# Antibody side chains against a helical face of an ANTAR domain

A protein surface that mixes charged and hydrophobic groups poses two problems at once: a binder must cover the nonpolar patches without burying a charge that has no partner. The site examined here, on an ANTAR domain-containing protein from Lentzea, was such a surface, formed by two helical stretches and the short loop between them.

Target sequence: MATELDEPSSRQQRAIALEKLDNAVCTALAGIDEDEARRGLQEALAGCSAVHASVSPQVMGCVEAAGEHLRYGERMEARMLLTLAHRLLSRVSRPMAVPAPSTPGDVVLGR

Starting antibody Fv: VH: QVQLQQSDAELVKPGASVKISCKASGYSFIFFFMHWAKQKPEQGLEWIGYIFPLIGETKYNEKFKGKATLTADKSSSTAYMQLNSLTSEDSAVYFCKRHRRGHWGQGTTLTVSS VL: DIQMTQSPASLSVSVGETVTITCRASENIDSDLAWYQQKQGKSPQLLVYAASNLVDGVPSRFSGSGSGTQYSLKINSLQSEDFGSYYCQHYNWDPQTFGGGTRLEIK

Folding the sequences together gives this model.
């Protein structure tokens, strides 16, 4: 066995890629630089693709739409989409210990 | 290839309600906000509000609260705006649009006449 | 609510002239401002977003500038296809109000 050592399995590599995507989402939520946020999201999505991590259609849609809003400086719409993406990603990985302080408006929930 | 097809012009009486539709194609409908705007000749554009179809969240210009109700049908990729208690002041062209760069619908002319 | 004051309301100019349209916001909108062109009987078309970013395909004779509460759209060397109506809109907070518009007509 030339390489029985601690190389991450395909499942571990995909889990790591999904965690990096969630980290990029959280970083985008915390930052104010739209271009840096878009780059981080794009890089994390590419990382998921490179290891064939299965990004759900809902997460993919939210992240891509958020990137388009960020391109036009539409921060509030992007934050709503990224908050939802984070919540969806948390159901696949470790639960987030800190609630997002700038959550989407609760107009629907507050009715 | 993004297209927003709005329903036909409406002629209605004062006090009635109308429901204008905006059918989307060429993109993932539920992940993008759908905005609505009102335009009267000579008076320019007014923002009515938006709906985020994925979760049904809406926001309204205070001027249109109680006048307009925004809904979306995810399965048909169609957004709706209902206008209630119509008066002549509601006579206008109404547009749907996907975010700022996105496409605008062709407009729906509403005429409120006795 | 953030009010947008757009000026002038109308302008008669000749092809080749340079035009400046202004919008003032009643409070800081942090460059969350768009400019639209609308031809008679057509839907509005986006020209500029984030105050100064030109949409792909819009001629370079158009430019947006400004920050805080003061914003401008400039059209250098006006062409015949540039006549129509122009609107600013902020999207900093709800409601996302439009300016009153500027009708640009051939002199």
């Amino acid at each position: 066995m030339a390489t029985e050592l601690d190389e991450p399995s395909s499942r571990q590599q995909r889990a790591i890629a999904l965690e990096k995507l969630d980290n990029a989402v959280c970083t985008a939520l915390a930052g104010i630089d739209e271009d840096e946020a878009r780059r981080g999201l794009q890089e994390a999505l590419a990382g998921c693709s490179a290891v064939h991590a299965s990004v759900s259609p809902q997460v993919m849609g939210c992240v891509e739409a958020a990137g388009e809003h960020l391109r036009y400086g539409e921060r509030m719409e992007a934050r709503m989409l990224l908050t939802l993406a984070h919540r969806l990603l948390s159901r696949v990985s470790r639960p987030m210990a800190v609630p997002a302080p700038s959550t989407p408006g609760d107009v629907v929930l507050g009715r | 290839q993004v297209q927003l097809q709005q329903s036909d012009a409406e002629l209605v009486k004062p006090g009635a309600s109308v429901k204008i539709s905006c059918k989307a194609s060429g993109y993932s409908f539920i992940f993008f906000f759908m905005h609505w705007a009102k335009q009267k000749p000579e008076q320019g554009l007014e923002w009515i509000g938006y709906i985020f179809p994925l979760i049904g969240e809406t926001k309204y210009n205070e001027k249109f609260k109680g006048k307009a109700t925004l809904t979306a049908d995810k399965s048909s990729s169609t957004a709706y705006m209902q206008l209630n208690s119509l008066t002549s002041e509601d006579s206008a062209v109404y547009f749907c649009k996907r975010h700022r760069r996105g496409h605008w619908g062709q407009g729906t002319t509403l005429t409120v006449s006795s | 609510d953030i009010q947008m004051t757009q000026s002038p309301a109308s302008l008669s100019v000749s092809v080749g002239e340079t035009v400046t349209i202004t919008c003032r916001a009643s409070e800081n909108i942090d460059s969350d401002l768009a400019w639209y062109q609308q031809k008679q009987g057509k839907s509005p078309q986006l020209l500029v977003y984030a105050a100064s970013n030109l949409v792909d395909g819009v001629p370079s004779r158009f430019s947006g500038s400004g920050s805080g509460t003061q914003y401008s759209l400039k059209i250098n060397s006006l062409q015949s296809e540039d006549f129509g109506s122009y609107y600013c809109q902020h999207y900093n907070w709800d409601p996302q109000t439009f300016g009153g518009g500027t009708r640009l007509e051939i002199k």

All structures were models, and every gain, loss or tie described here was estimated by computation, with nothing measured. Binder residues are marked HC (heavy chain) or LC (light chain) and numbered sequentially along each chain; unmarked residues belong to the target. Each mutant was built on, and compared with, the baseline, meaning the best design up to that point.

## HC R101P

HC R101, in CDR-H3, packed against Y72 and hydrogen-bonded to it, but lay close to the like-charged R71. The mutant outperformed the starting design in silico and became the baseline. Proline kept the Y72 packing, although salt bridges to E68, E74 and R75 were lost elsewhere. Relief of the repulsion, perhaps with a stiffer loop, may have outweighed those losses.

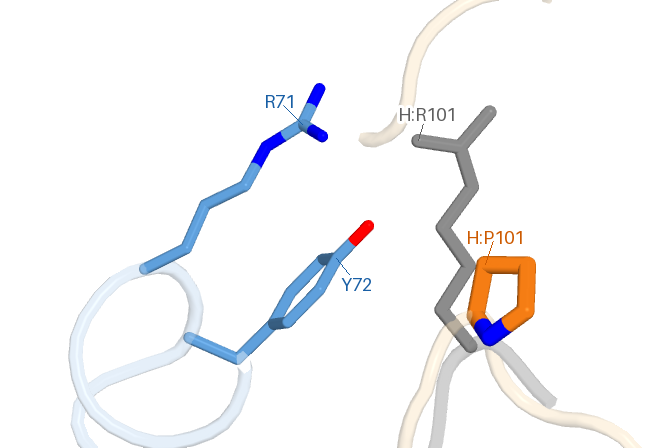
HC R101P is shown beside R71 and Y72, with the old side chain gray, the new one orange and target residues blue. Only one of the repeated predictions is pictured each time, with dashes for its possible hydrogen bonds; some don't hold up in repeat predictions, and the text doesn't count them.

## HC F33K

In CDR-H1, HC F33 rested on E77 and M80. Lysine underperformed severely in silico, yielding no reliable binding pose. Although it might have paired with E77, a flexible cation was probably a poor substitute for a ring covering methionine.

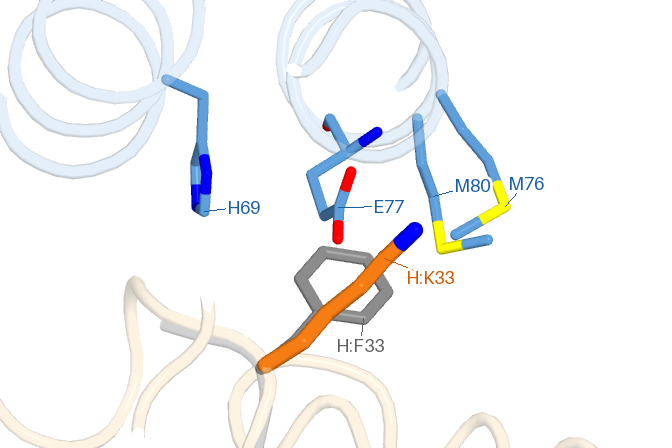
HC F33K is overlaid on the earlier design's pose near H69, M76, E77 and M80.

## HC H99T + R100G

Within CDR-H3, HC H99 contacted Y72 and hydrogen-bonded to E74, while HC R100 now bridged to E68 and lay against Y72, near R71. The pair outperformed the baseline in silico and was carried forward. Threonine made only light contacts, and the glycine backbone hydrogen-bonded to E74. Less bulk and less positive charge near R71 plausibly helped, but neither replacement was tested alone.

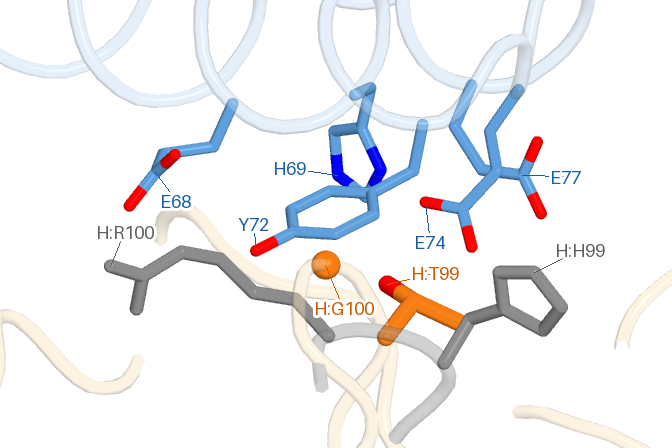
HC H99T + R100G is shown with E68, H69, Y72, E74 and E77.

## HC G100Y

HC G100 held E74 through its backbone. Tyrosine here underperformed in silico, even though it kept that bond and added packing on Y72 and E74. The contacts did not explain the loss; the loop may have needed glycine's conformational freedom.

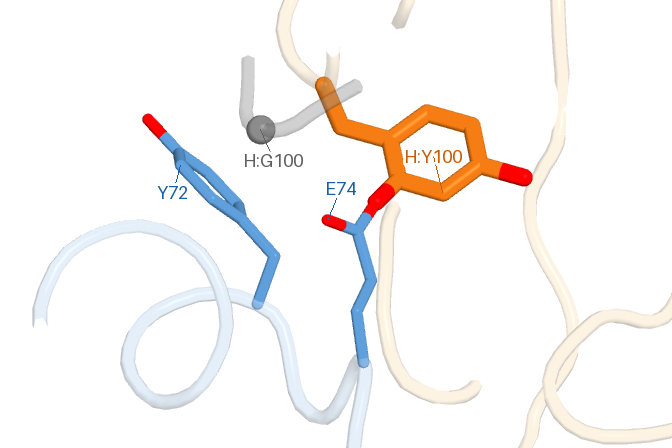
HC G100Y is shown with Y72 and E74, the old binder overlaid on the new pose.

## HC F31L

The CDR-H1 ring of HC F31 lay across Q58, G61 and C62. In silico, the leucine mutant underperformed by a wide margin. It retained only G61 of the three. Glycine leaves a shallow patch on a helix, which a flat ring probably covered better than a branched chain.

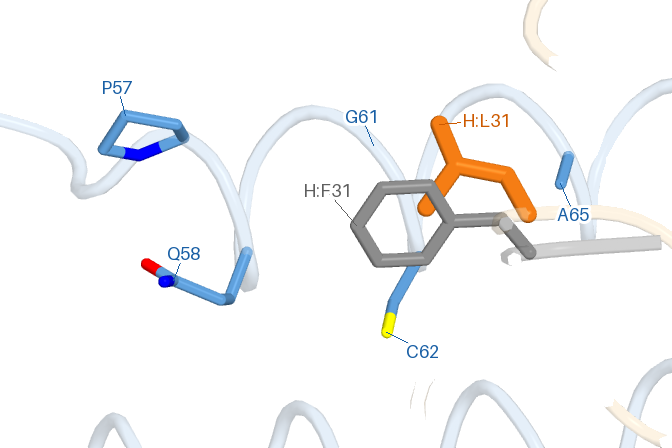
HC F31L is shown against P57, Q58, G61, C62 and A65.

## HC F32E + F52V

HC F32 packed on A65 and E68, and HC F52, in CDR-H2, on M80, L81 and L84. Replacing both produced a mutant that greatly underperformed in silico. The new side chains merely grazed the target. Lost hydrophobic cover and an acid placed near E68 were both plausible causes.

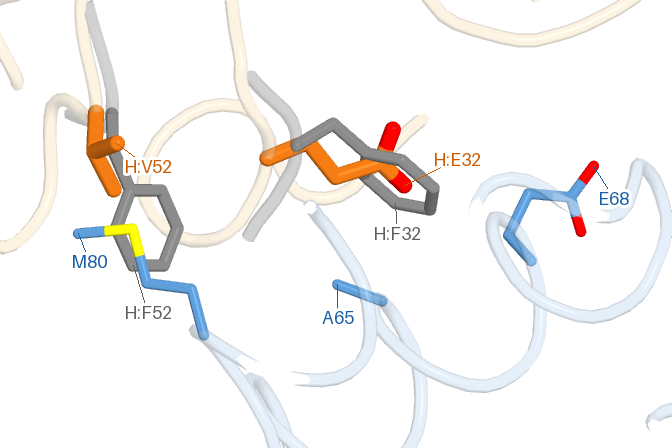
HC F32E + F52V is shown with A65, E68 and M80, the old binder overlaid on the new pose.

## LC D30Y + Q96R

LC D30, in CDR-L1, formed a salt bridge with R75, and LC Q96, in CDR-L3, hydrogen-bonded to E77. This mutant outperformed the baseline in silico and took its place. Tyrosine made no stable contact, whereas arginine formed a salt bridge with E77, which also gained hydrogen bonding from HC H35. Better pairing of E77 was a likely contributor, though the two replacements were not separated.

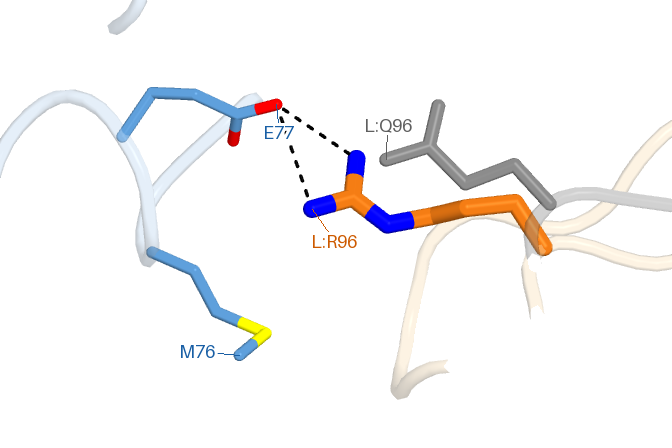
LC Q96R is shown with M76 and E77.

## HC F31Y

HC F31 still covered Q58, G61 and C62. Tyrosine performed on a par with it in silico and was not adopted. It preserved that packing and added a hydrogen bond to the P57 backbone, suggesting that the ring mattered and the hydroxyl added little.

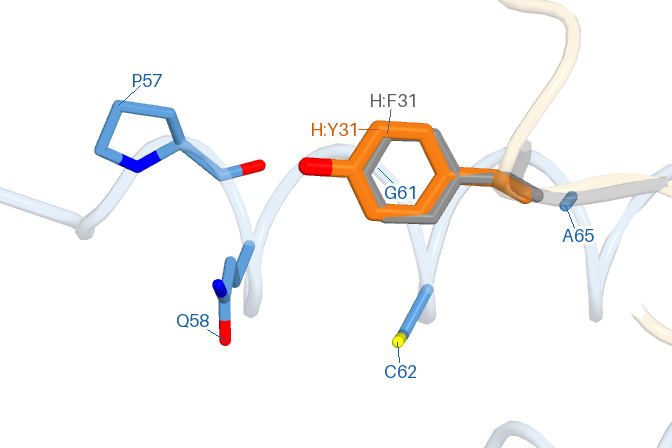
HC F31Y is shown against P57, Q58, G61, C62 and A65.

## HC F52M + I55V, LC Y49G + Y91N

HC F52 covered M80, L81 and L84, and HC I55 brushed M80 and L84. Framework residue LC Y49 packed on R71 and Y72, while LC Y91, in CDR-L3, touched G73 and bonded to the Y72 backbone. The mutant roughly matched the baseline in silico and was set aside. Methionine reached L81, valine L84 and asparagine E74, while glycine scarcely met Y72. These new contacts may have offset the loss of three rings.

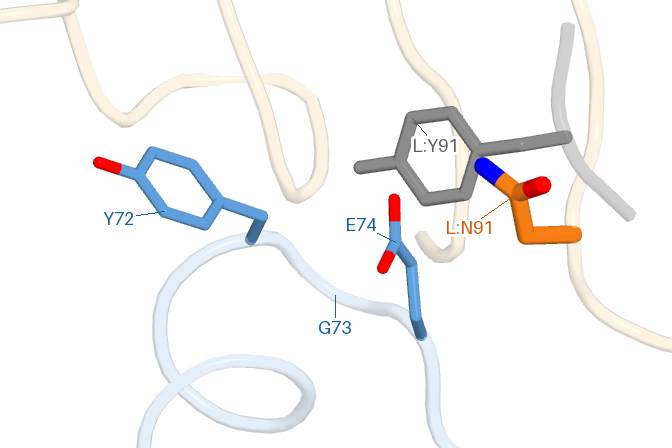
LC Y91N is shown with Y72, G73 and E74.

## HC F32V + G100F

HC F32 lay on A65 and E68, while HC G100 now only skimmed Y72. Together, the replacements underperformed in silico. Valine lost steady contact; phenylalanine packed on Y72 and E74, but the salt bridge from HC R98 to E68 disappeared. Either replacement could have been responsible.

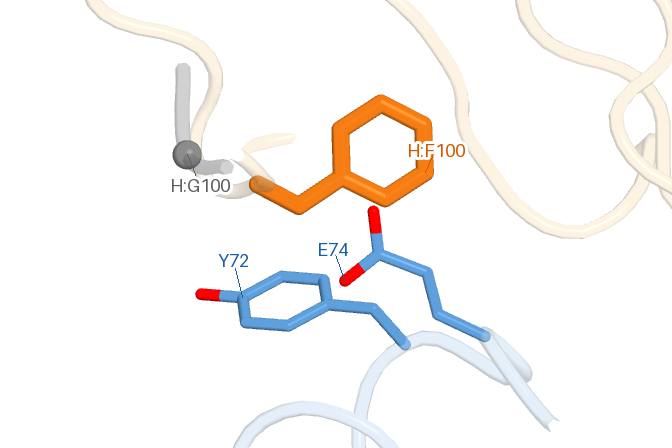
HC G100F is shown with Y72 and E74, the old binder overlaid on the new pose.

## HC F52I

This replacement isolated the ring spanning M80, L81 and L84. Isoleucine underperformed in silico. It reached only M80, and HC F33 lost its contacts with H69 and L81. Hydrophobicity alone was apparently insufficient without the reach to cover this patch.

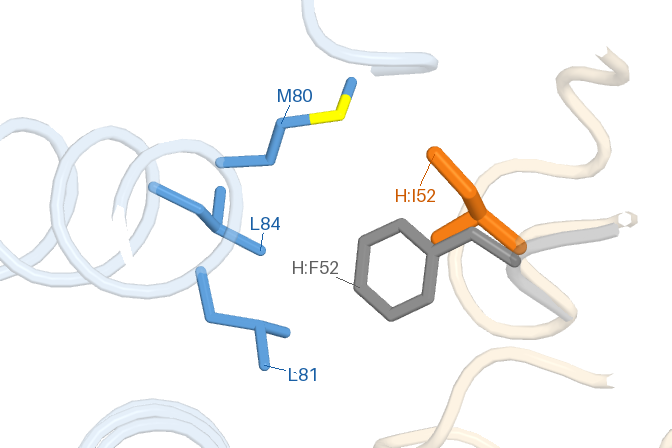
HC F52I is shown with M80, L81 and L84.

## HC R98K, LC D32F

Both original residues made salt bridges, HC R98 with E68 and LC D32 with R75. The double mutant underperformed in silico. Lysine kept its bridge, whereas phenylalanine packed on G73 and R75. Losing the charge partner of R75 may have been costly, but the lysine could not be excluded as a cause.

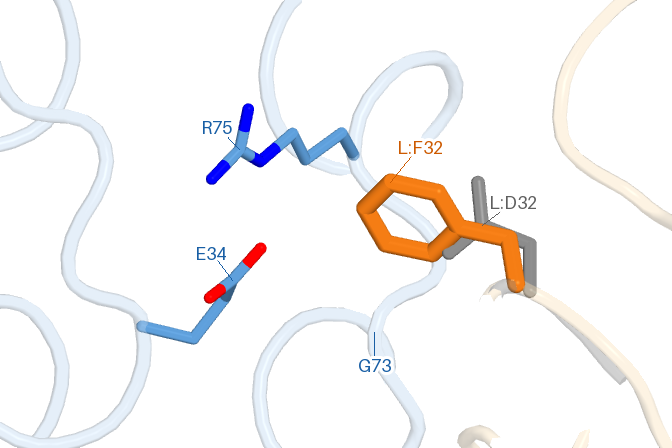
LC D32F is shown with E34, G73 and R75.

## HC F33L, LC Y91F

HC F33 contacted H69, E77, M80 and L81, and LC Y91 bonded to the Y72 backbone. In silico, this combination underperformed. Leucine retained only E77 and M80, and phenylalanine packed on E74 without the hydrogen bond. Since an earlier mutant had lost that bond without a net penalty, reduced packing at HC 33 seemed the likelier cause.

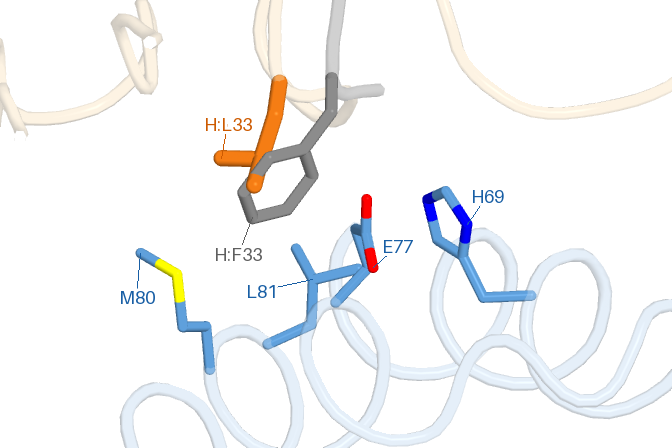
HC F33L is shown with H69, E77, M80 and L81.

## HC F52I, LC D32Y + Y91S + R96Q

These replacements removed the HC F52 ring from M80, L81 and L84, the LC Y91 bond to Y72, and the salt bridges of LC D32 to R75 and LC R96 to E77. The mutant came out about level in silico, so the baseline stood. Tyrosine packed on R75 and hydrogen-bonded to E34, serine bonded to the G73 backbone, and glutamine to E77. Because HC F52I alone had underperformed, the light-chain replacements apparently compensated for it.

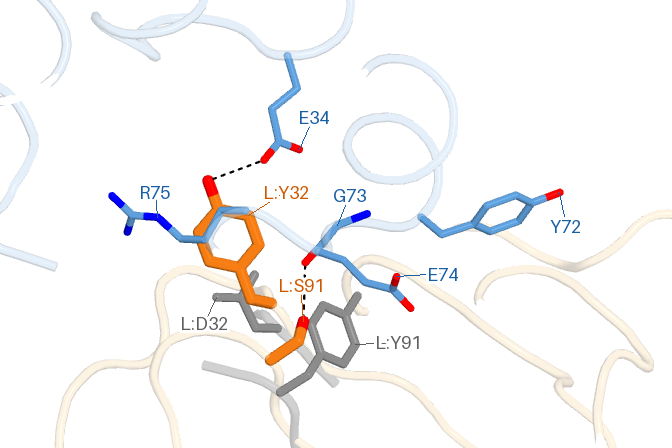
LC D32Y + Y91S is shown with E34, Y72, G73, E74 and R75.

## HC F31N + G100Y

HC F31 covered Q58, G61 and C62, and HC G100 lightly touched Y72. The mutant underperformed drastically in silico, and no dependable pose emerged. It combined loss of the CDR-H1 ring with added CDR-H3 bulk, each previously unfavorable.

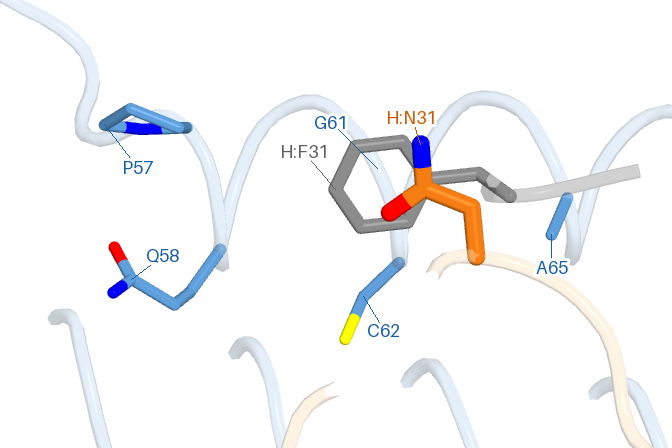
HC F31N is shown with P57, Q58, G61, C62 and A65.

## HC G100L

Here leucine alone replaced the glycine that skimmed Y72. It underperformed in silico. Packing on Y72 and E74 was gained, along with a backbone bond to E74, but the HC R98 bridge to E68 and the HC T99 bond to E74 were lost. A large side chain probably disturbed the loop, whether aromatic or not.

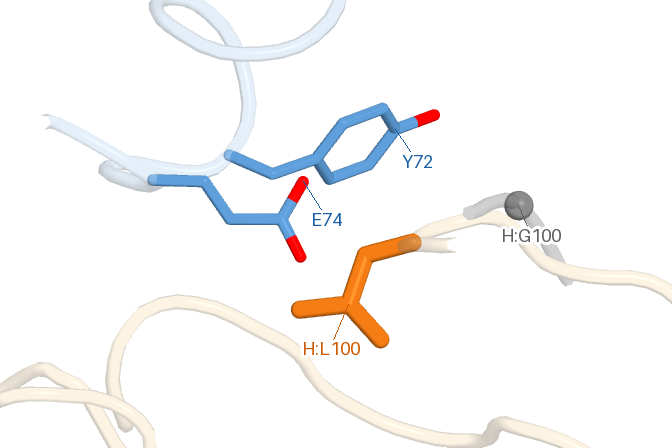
HC G100L is shown with Y72 and E74, the old binder overlaid on the new pose.

## HC I55E + G102A, LC S31N + W93Q

All four positions were peripheral: HC I55 brushed M80 and L84, LC W93 brushed M76, and HC G102 and LC S31 had no steady contact. The mutant outperformed the baseline in silico and replaced it. Glutamate packed on L84, while the other new residues touched little or nothing. HC T99 gained a hydrogen bond to E77 and HC G100 one to E74, although the E68 salt bridge was lost. CDR-H3 may have settled more favorably, but no single replacement could be credited.

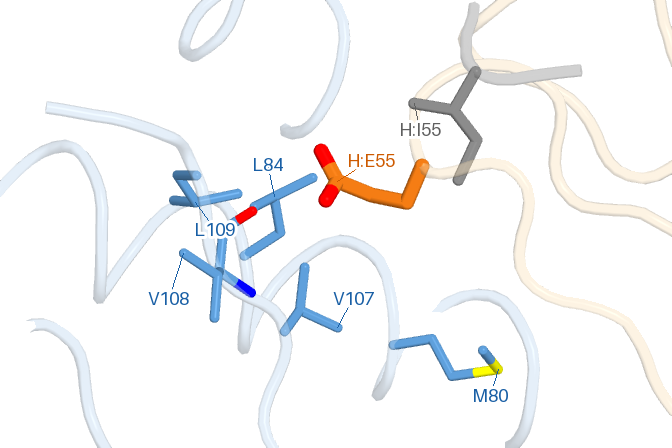
HC I55E is shown with M80, L84, V107, V108 and L109.

## HC F31S + P101A

HC F31 packed on Q58, G61 and C62, and HC P101 on Y72. This pair underperformed in silico. Alanine kept the Y72 contact, but serine reached only G61. The missing ring was again a likely cause, although proline's rigidity may also have mattered.

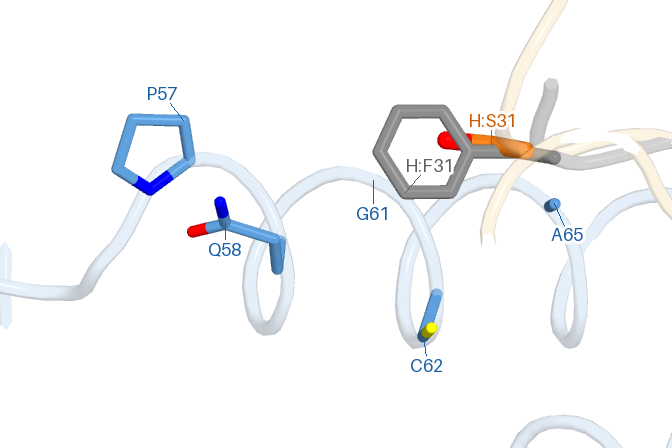
HC F31S is shown against P57, Q58, G61, C62 and A65.

## What the predictions favored at this site

The best design carried HC I55E + H99T + R100G + R101P + G102A and LC D30Y + S31N + W93Q + Q96R. It far outperformed the starting antibody in silico, and its interface was predicted with confidence.

Final sequence: VH: QVQLQQSDAELVKPGASVKISCKASGYSFIFFFMHWAKQKPEQGLEWIGYIFPLEGETKYNEKFKGKATLTADKSSSTAYMQLNSLTSEDSAVYFCKRTGPAHWGQGTTLTVSS VL: DIQMTQSPASLSVSVGETVTITCRASENIYNDLAWYQQKQGKSPQLLVYAASNLVDGVPSRFSGSGSGTQYSLKINSLQSEDFGSYYCQHYNQDPRTFGGGTRLEIK

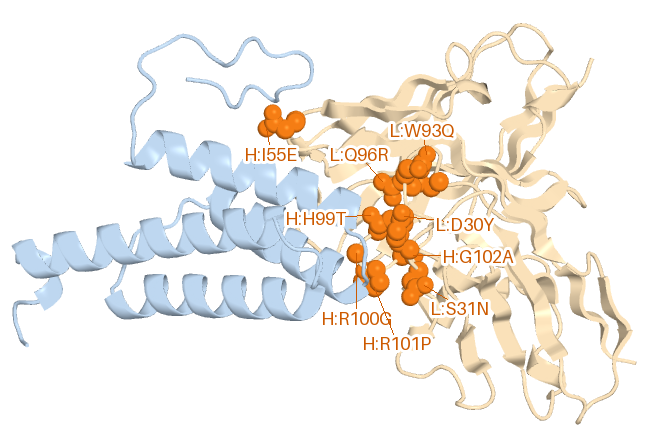
The final complex is shown with the target pale blue, the binder pale orange and side chains that differ from the start as orange spheres.

The predictions favored aromatic cover of the helices: phenylalanine or tyrosine at HC 31 over Q58, G61 and C62, and phenylalanine at HC 33 over E77, M80 and L81. Phenylalanine was also favored at HC 52, against L81 and L84, though its loss could be offset. The case for HC F32, over A65 and E68, rested only on combined replacements.

Near the target's loop, the models preferred a compact CDR-H3, with HC T99 bonding to E77, the HC G100 backbone to E74, and HC P101 packing on Y72. They also favored polar partners for the target's charges, with LC R96 and HC H35 at E77 and LC D32 at R75, although neither salt bridge was indispensable. The features to avoid were nonaromatic residues at HC 31 or HC 33, bulk at HC 100 and, probably, positive charge beside R71.